# Designing a nanobody against ribosomal protein uL18

How does a binder grip a helical surface where charged and oily side chains lie side by side? That is the problem at this site on large ribosomal subunit protein uL18: covering hydrocarbon is generally favorable, but burying a charge without a polar partner is costly. All structures and binding effects here are computed, not measured in a laboratory.

Target sequence: MNKLSSNSGRIQRKRRVRAKISGTASRPRLAVFKSLKSIYAQVIDDTIGKTLASAKLSDLKKASNTVDGAKQVGKLIAEKCIALKIVSVTYDRAGYRYHGKVKALAEGAREGGLQF

Starting nanobody: QVQLQESGGGLVQAGGSLRLSCAASGRTSSILLTGWYRQAPGKEREFVATIFPVGTTYYADSVKGRFTISRDNAKNTVYLQMNSLKPEDTAVYYCAAVLRPTRRSIYDASFYQYWGQGTQVTVSS

Structure prediction before any mutation:
């Protein structure tokens, strides 16, 4: 399977999502990034171009690049947001389909108290 | 629908240690955050420490390095290990929990929805 072909389709979807989704201070953007080796999340205030919080697998005591690991990353980004008085976000799938690790991260973030 | 019960308070000499426990019952799987507050006579209730389910912890500057908050999920219990105690630590210590977060600060008592009855800690000079 041609990785560049799959990645190119994702990049186009990412650009379209970004055109319609923008984060603010009161409702920042929860963006997901997935690679072959990891998954991580950022919470971004697009009005000032600042990453307010981030979470990745290596921030966790014992987490693997699995659906369960992605869920734990989701819970962790939610905890960091709540510590910053952020309870509402807009989810940016970054062109990924909503299933697997991307879905698990979102579910973890919701279980951790974020609303979206 | 969550009940919190503190224990482990008492009288201790300055420089000593105490371990407080906060046992939770009821809808414990719904608890998002558990923390400790304290109230000295004539003062407002003040933040001491809080812990998230993943294990992330936050402390008041006045107790940082001396107090350690920890959690035993199997027992639905949160602990506050208090070392190097000072007379200024004398207070009623309250356990607090929240199920649904708000946009309030986690350091603000109004963030927490459920409170225990409190346990007295007295540190003699």
């Amino acid at each position: 399977m041609n990785k560049l072909s799959s990645n190119s389709g994702r990049i186009q979807r990412k650009r379209r999502v970004r055109a319609k989704i923008s984060g603010t201070a009161s409702r920042p953007r929860l963006a997901v990034f997935k690679s072959l080796k990891s998954i991580y999340a950022q919470v971004i205030d697009d009005t000032i171009g600042k990453t307010l919080a981030s979470a990745k697998l290596s921030d966790l005591k014992k987490a693997s690049n699995t659906v369960d690991g992605a869920k734990q990353v989701g819970k962790l980004i939610a905890e960091k947001c709540i510590a910053l008085k952020i309870v509402s976000v807009t989810y940016d799938r970054a062109g990924y389909r909503y299933h697997g690790k991307v879905k698990a991260l979102a579910e973890g973030a919701r279980e951790g108290g974020l609303q979206f | 629908q969550v009940q919190l019960q503190e224990s482990g308070g008492g009288l201790v000499q300055a420089g000593g240690s105490l371990r407080l426990s906060c046992a939770a019952s009821g809808r414990t799987s719904s608890i998002l955050l558990t923390g400790w507050y304290r109230q000295a006579p004539g003062k407002e209730r003040e933040f001491v420490a809080t812990i998230f389910p993943v294990g992330t912890t936050y402390y008041a500057d006045s107790v940082k390095g001396r107090f350690t908050i920890s959690r035993d999920n199997a027992k639905n219990t949160v602990y506050l290990q208090m070392n190097s105690l000072k007379p200024e630590d004398t207070a009623v210590y309250y356990c607090a929990a929240v199920l649904r977060p708000t946009r309030r600060s986690i350091y603000d008592a109004s963030f927490y929805q459920y409170w225990g009855q409190g346990t007295q800690v007295t540190v003699s000079s």

Numbering runs sequentially along each chain, without an antibody scheme. Mutations fall in the nanobody's binding loops, CDR1 to CDR3, and the residues they touch are the target's. Each variant is built on, and compared with, the current lead, the best design so far.

## 1. What does leucine in place of Val54 do?

Val54 in CDR2 rests against target Lys75 and Glu79, with a backbone hydrogen bond to Glu79. Predicted affinity rises, and this variant becomes the current lead. Leucine keeps those contacts and reaches Leu76, probably burying more oily surface.

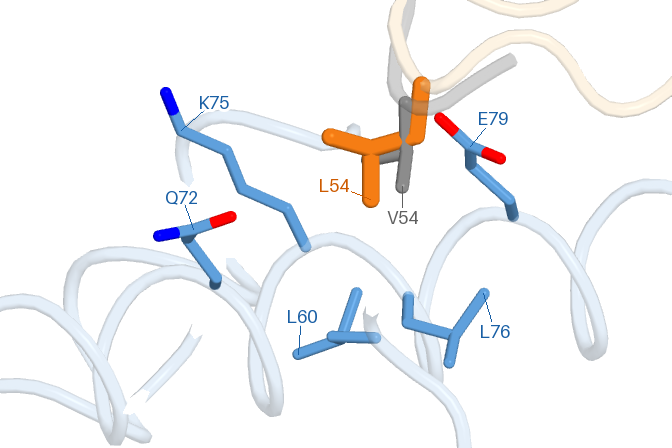
Leucine (orange) in place of Val54 (gray), with target residues including Lys75, Leu76 and Glu79 (blue). Only one of the repeated predictions is pictured each time, with dashes for its possible hydrogen bonds; only those that persist from model to model count as bonds in the text.

## 2. How does tyrosine in place of Phe52 fare?

Phe52 in CDR2 lies against target Glu79 and Ile82. The predicted effect is negative. Tyrosine hydrogen-bonds to the Ala83 backbone but leaves Ile82, while nanobody Tyr58 and Ile106 lose their packing. The new bond apparently cannot repay that.

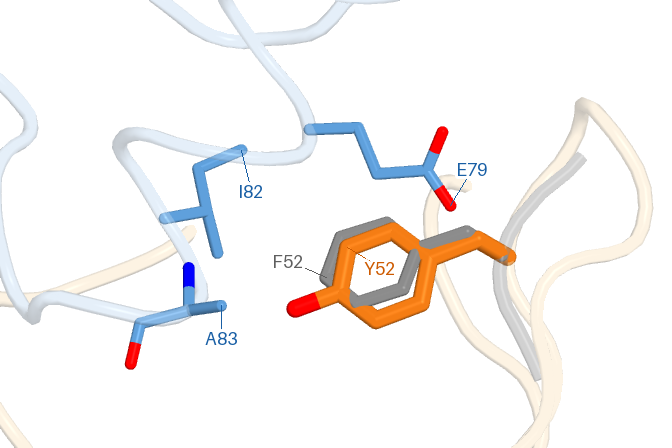
Tyrosine in place of Phe52, with target Glu79, Ile82 and Ala83.

## 3. What about lysine in place of Leu54 and tryptophan in place of Arg103?

Leu54 contacts target Lys75, Leu76 and Glu79; Arg103 in CDR3 hydrogen-bonds to the Ser26 backbone. Predicted binding is far weaker. The nanobody cannot be placed reliably, so contacts offer no explanation, and neither mutation can be singled out.

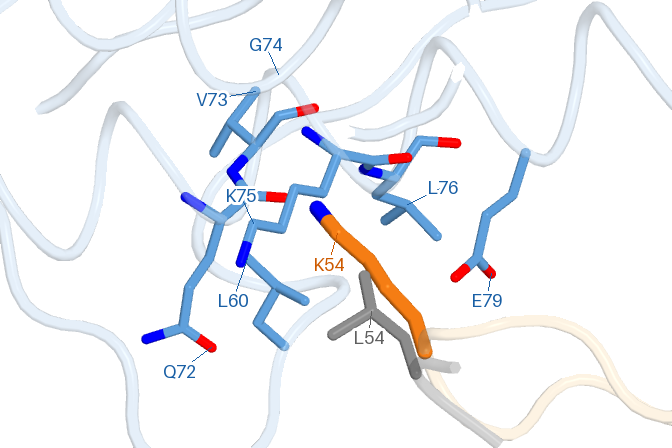
Lysine in place of Leu54, laid onto the earlier design's pose, with target Lys75, Leu76 and Glu79.

## 4. What follows from tryptophan in place of Phe111?

Phe111 in CDR3 touches target Ile82. The result is a large predicted loss. Tryptophan touches Ile82 too, so the contacts do not show why; its larger ring may fit poorly.

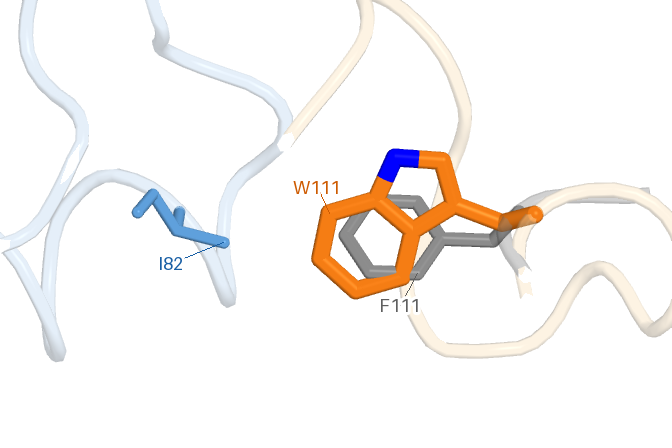
Tryptophan in place of Phe111, with target Ile82.

## 5. What does phenylalanine in place of Ile106 change?

Ile106 in CDR3 covers target Ile82 and Ala83. Predicted binding is about the same, and the current lead stays. Phenylalanine keeps only Ala83. Among other shifts, nanobody Leu54 loses Glu79 while Thr56 settles against it, so gains and losses may cancel.

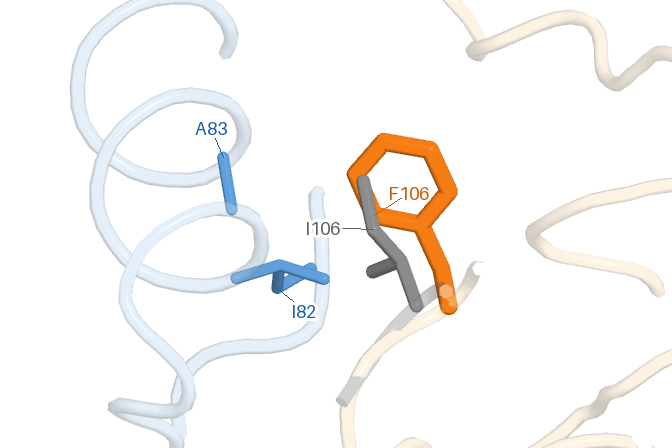
Phenylalanine in place of Ile106, with target Ile82 and Ala83.

## 6. How does tyrosine in place of Leu32 compare?

Leu32 in CDR1 meets target Ile82 and Gly112. This variant is a poorer predicted binder. Tyrosine adds a hydrogen bond to the Gly112 backbone but gives up Ile82, and nanobody Pro101 loses Val87. Nonpolar contact again seems worth more than the added bond.

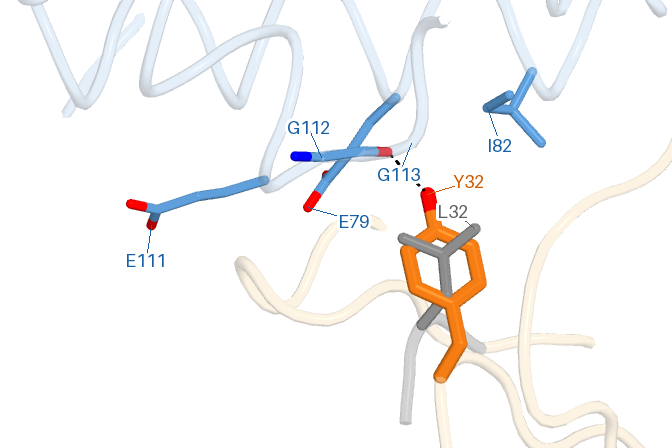
Tyrosine in place of Leu32, with target Ile82, Gly112 and Gly113.

## 7. What happens with valine in place of Thr56?

Thr56 in CDR2 hydrogen-bonds to target Glu79. Predicted affinity falls. Valine, similar in shape but lacking the hydroxyl, only grazes Leu76 and Glu79, so it probably sacrifices the bond for little packing.

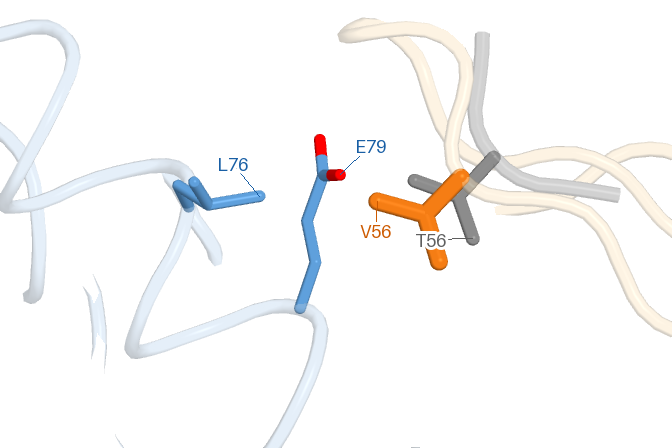
Valine in place of Thr56, with target Leu76 and Glu79.

## 8. And serine in place of Thr56?

Threonine offers target Glu79 a hydroxyl and also carries a methyl group. Predicted affinity is essentially unchanged, and threonine stays. Serine preserves the hydrogen bond, suggesting that the hydroxyl matters more than the methyl in this lead.

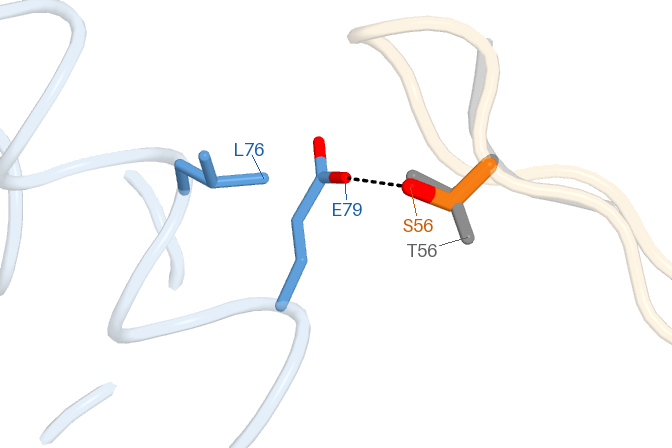
Serine in place of Thr56, with target Leu76 and Glu79.

## 9. What does tyrosine in place of Pro101 do?

Pro101 in CDR3 sits against target Ile82, Val87 and Gly113. The predicted effect is strongly negative. Tyrosine loses Val87, and nanobody Leu32 loses Gly112, perhaps because the bulky ring crowds this corner.

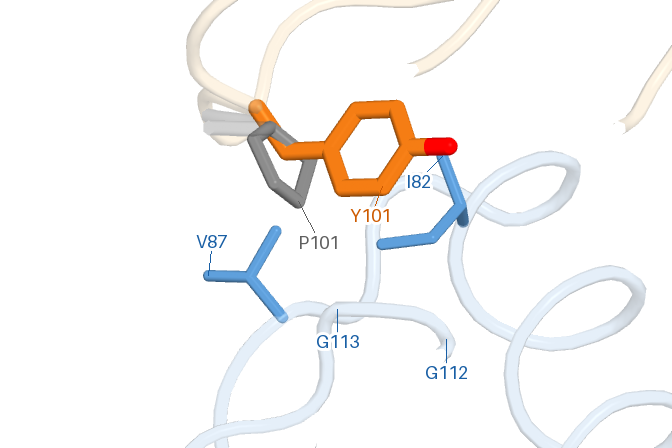
Tyrosine in place of Pro101, with target Ile82, Val87, Gly112 and Gly113.

## 10. How does tyrosine in place of Leu54 fare?

Leu54 spans target Lys75, Leu76 and Glu79. Predicted affinity falls sharply. Tyrosine keeps the backbone hydrogen bond and loses only Leu76. A rigid ring may suit this spot poorly, though the contacts only partly explain so large a drop.

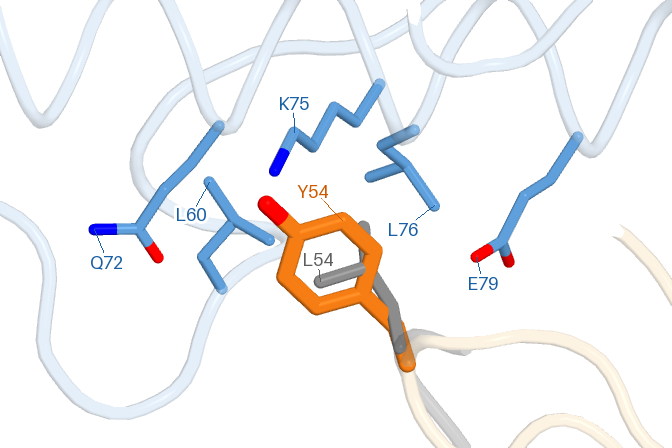
Tyrosine in place of Leu54, with target Lys75, Leu76 and Glu79.

## 11. What about valine in place of Pro53?

Pro53 in CDR2 scarcely reaches target Glu79. Predicted binding is stronger, and valine joins the current lead. It makes a backbone hydrogen bond to Glu79, plausibly through the amide hydrogen that proline lacks. Nanobody Phe52 also gains Ala83, while Thr56 loses its bond to Glu79.

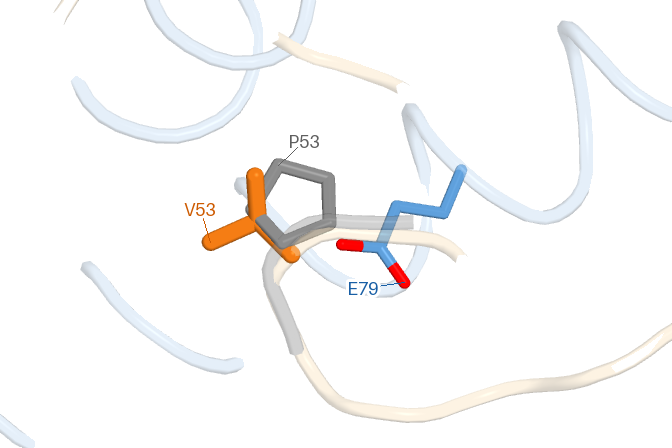
Valine in place of Pro53, with target Glu79.

## 12. What comes of leucine in place of Thr56 and alanine in place of Pro101?

Thr56 now only brushes target Leu76 and Glu79; Pro101 contacts Ile82, Val87 and Gly113. The pair brings a predicted gain, and both are carried forward. Leucine lies against Leu76, Glu79 and Lys80, while alanine keeps just Ile82. With threonine's bond already gone, longer reach may pay, but neither mutation is tested alone.

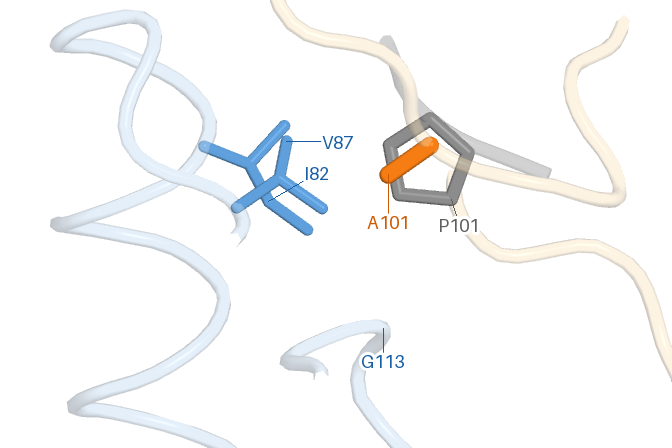
Alanine in place of Pro101, with target Ile82, Val87 and Gly113.

## 13. How does valine in place of Ser105 compare?

Ser105 in CDR3 makes glancing contact with target Lys85. Predicted binding is weaker. Valine packs against that lysine, possibly hindering its hydration without offering a polar partner.

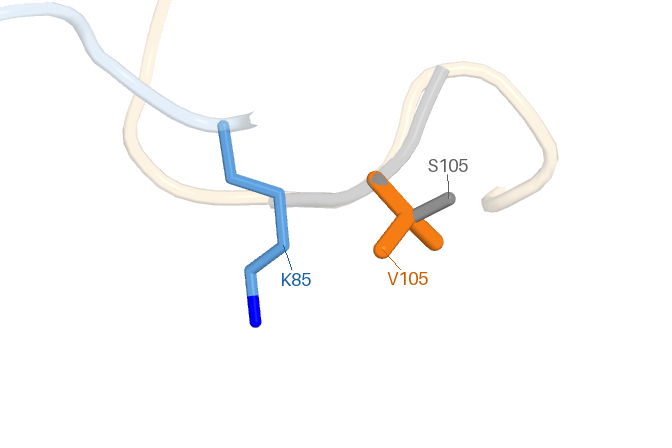
Valine in place of Ser105, with target Lys85.

## 14. What about phenylalanine in place of Leu54 and lysine in place of Ala101?

Leu54 contacts target Lys75, Leu76 and Glu79, and Ala101 touches Ile82. This is a much poorer predicted binder, with no dependable model of the complex. Excess bulk would agree with the tyrosine variants at both positions, but either mutation could be responsible.

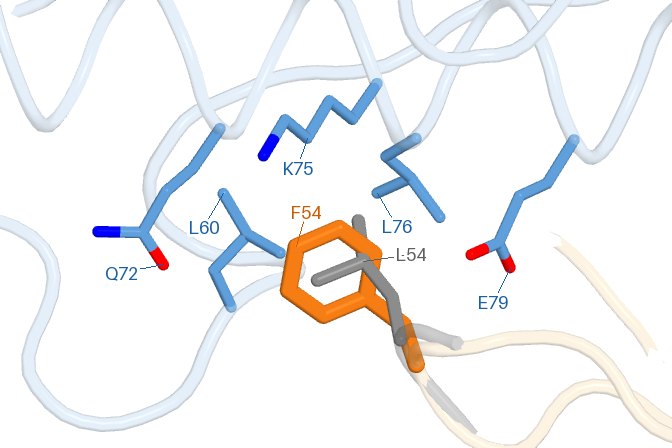
Phenylalanine in place of Leu54, with target Lys75, Leu76 and Glu79.

## 15. What does tyrosine in place of Thr102 do?

Thr102 in CDR3 just skims target Val87. Predicted binding holds level, and the mutation is not kept. Tyrosine also only skims Val87, with a few contacts shifting elsewhere, which suggests a peripheral position.

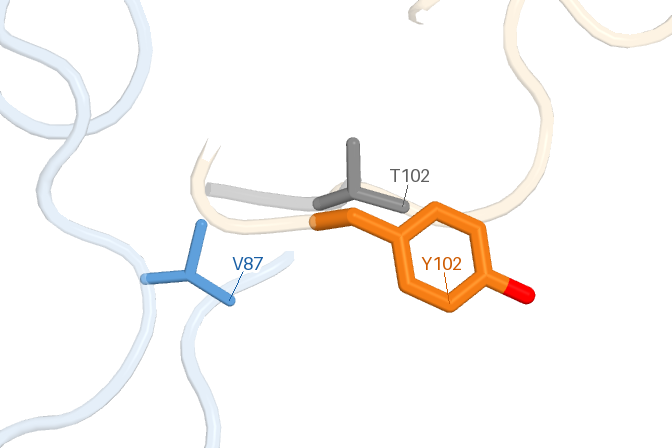
Tyrosine in place of Thr102, with target Val87.

## 16. How do tyrosine in place of Phe52 and serine in place of Thr102 fare?

Phe52 now covers target Glu79, Ile82 and Ala83, while Thr102 hardly meets Val87. The predicted loss is large. Tyrosine drops Ala83, nanobody Val53 loses its hydrogen bond, and Leu56 loses Leu76 and Lys80. Serine remains marginal, so a disturbed CDR2 seems likely, although the pair's effects are not separated.

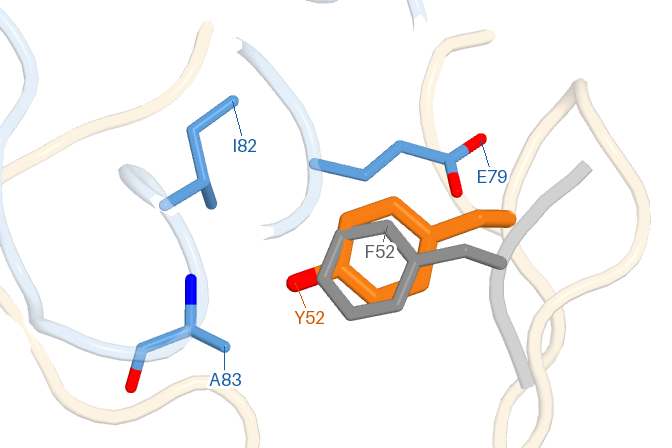
Tyrosine in place of Phe52, with target Glu79, Ile82 and Ala83.

## 17. What happens with valine in place of both Phe52 and Ile106?

Both residues cover target Ile82 and Ala83, and Phe52 also meets Glu79. Predicted affinity falls steeply. No trustworthy pose emerges; two smaller side chains may leave this oily patch poorly covered.

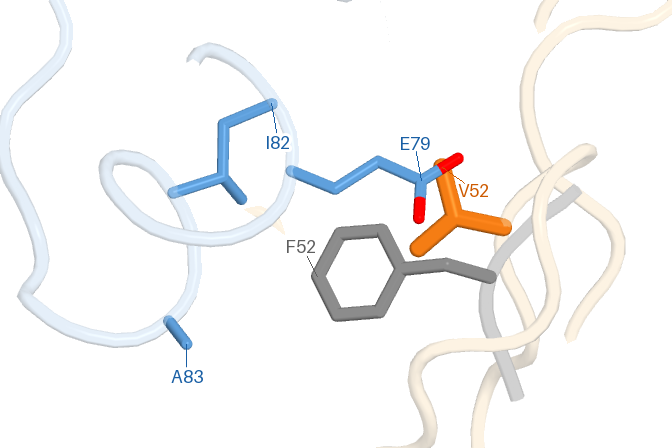
Valine in place of Phe52, with target Glu79, Ile82 and Ala83.

## 18. What about threonine in place of Leu54 and tyrosine in place of Arg103?

Leu54 contacts target Lys75, Leu76 and Glu79; Arg103 bonds to the Ser26 backbone and touches Val87. The predicted effect is roughly neutral, so the current lead stays. Threonine keeps leucine's contacts and adds a hydrogen bond to Glu79. Tyrosine keeps only Val87, and nanobody Phe52 loses Ala83. These changes may offset one another.

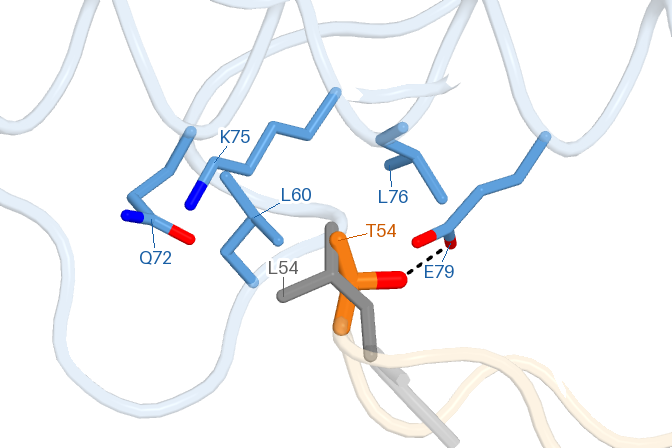
Threonine in place of Leu54, with target Lys75, Leu76 and Glu79.

## What does this target want from a binder?

The best design is variant 12, a far better predicted binder than the start, with a confidently modelled interface. It carries Val53, Leu54, Leu56 and Ala101.

Final nanobody: QVQLQESGGGLVQAGGSLRLSCAASGRTSSILLTGWYRQAPGKEREFVATIFVLGLTYYADSVKGRFTISRDNAKNTVYLQMNSLKPEDTAVYYCAAVLRATRRSIYDASFYQYWGQGTQVTVSS

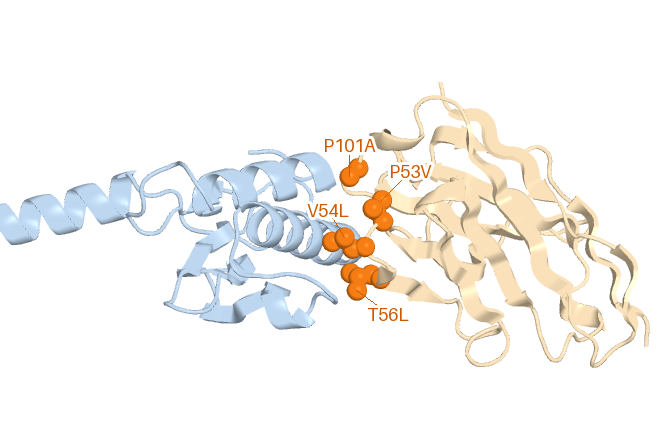
The final complex, with the target pale blue, the nanobody pale orange and side chains that differ from the start as orange spheres.

The predictions favor a close nonpolar cover over target Ile82 and Ala83, supplied by nanobody Phe52, Tyr58, Ala101, Ile106 and Phe111. Alongside it, they favor backbone hydrogen bonds from nanobody positions 53 and 54 to target Glu79, and leucines at 54 and 56 that reach target Leu76. Nanobody Leu32 and Arg103 meet the target's loops at Gly112, Ser26 and Val87.

They disfavor tyrosine at nanobody positions 32, 52, 54 and 101, tryptophan at 111, and valine at 105, or at 56 when it costs a hydrogen bond. In these models, a new hydrogen bond tends to help when the surrounding nonpolar packing survives.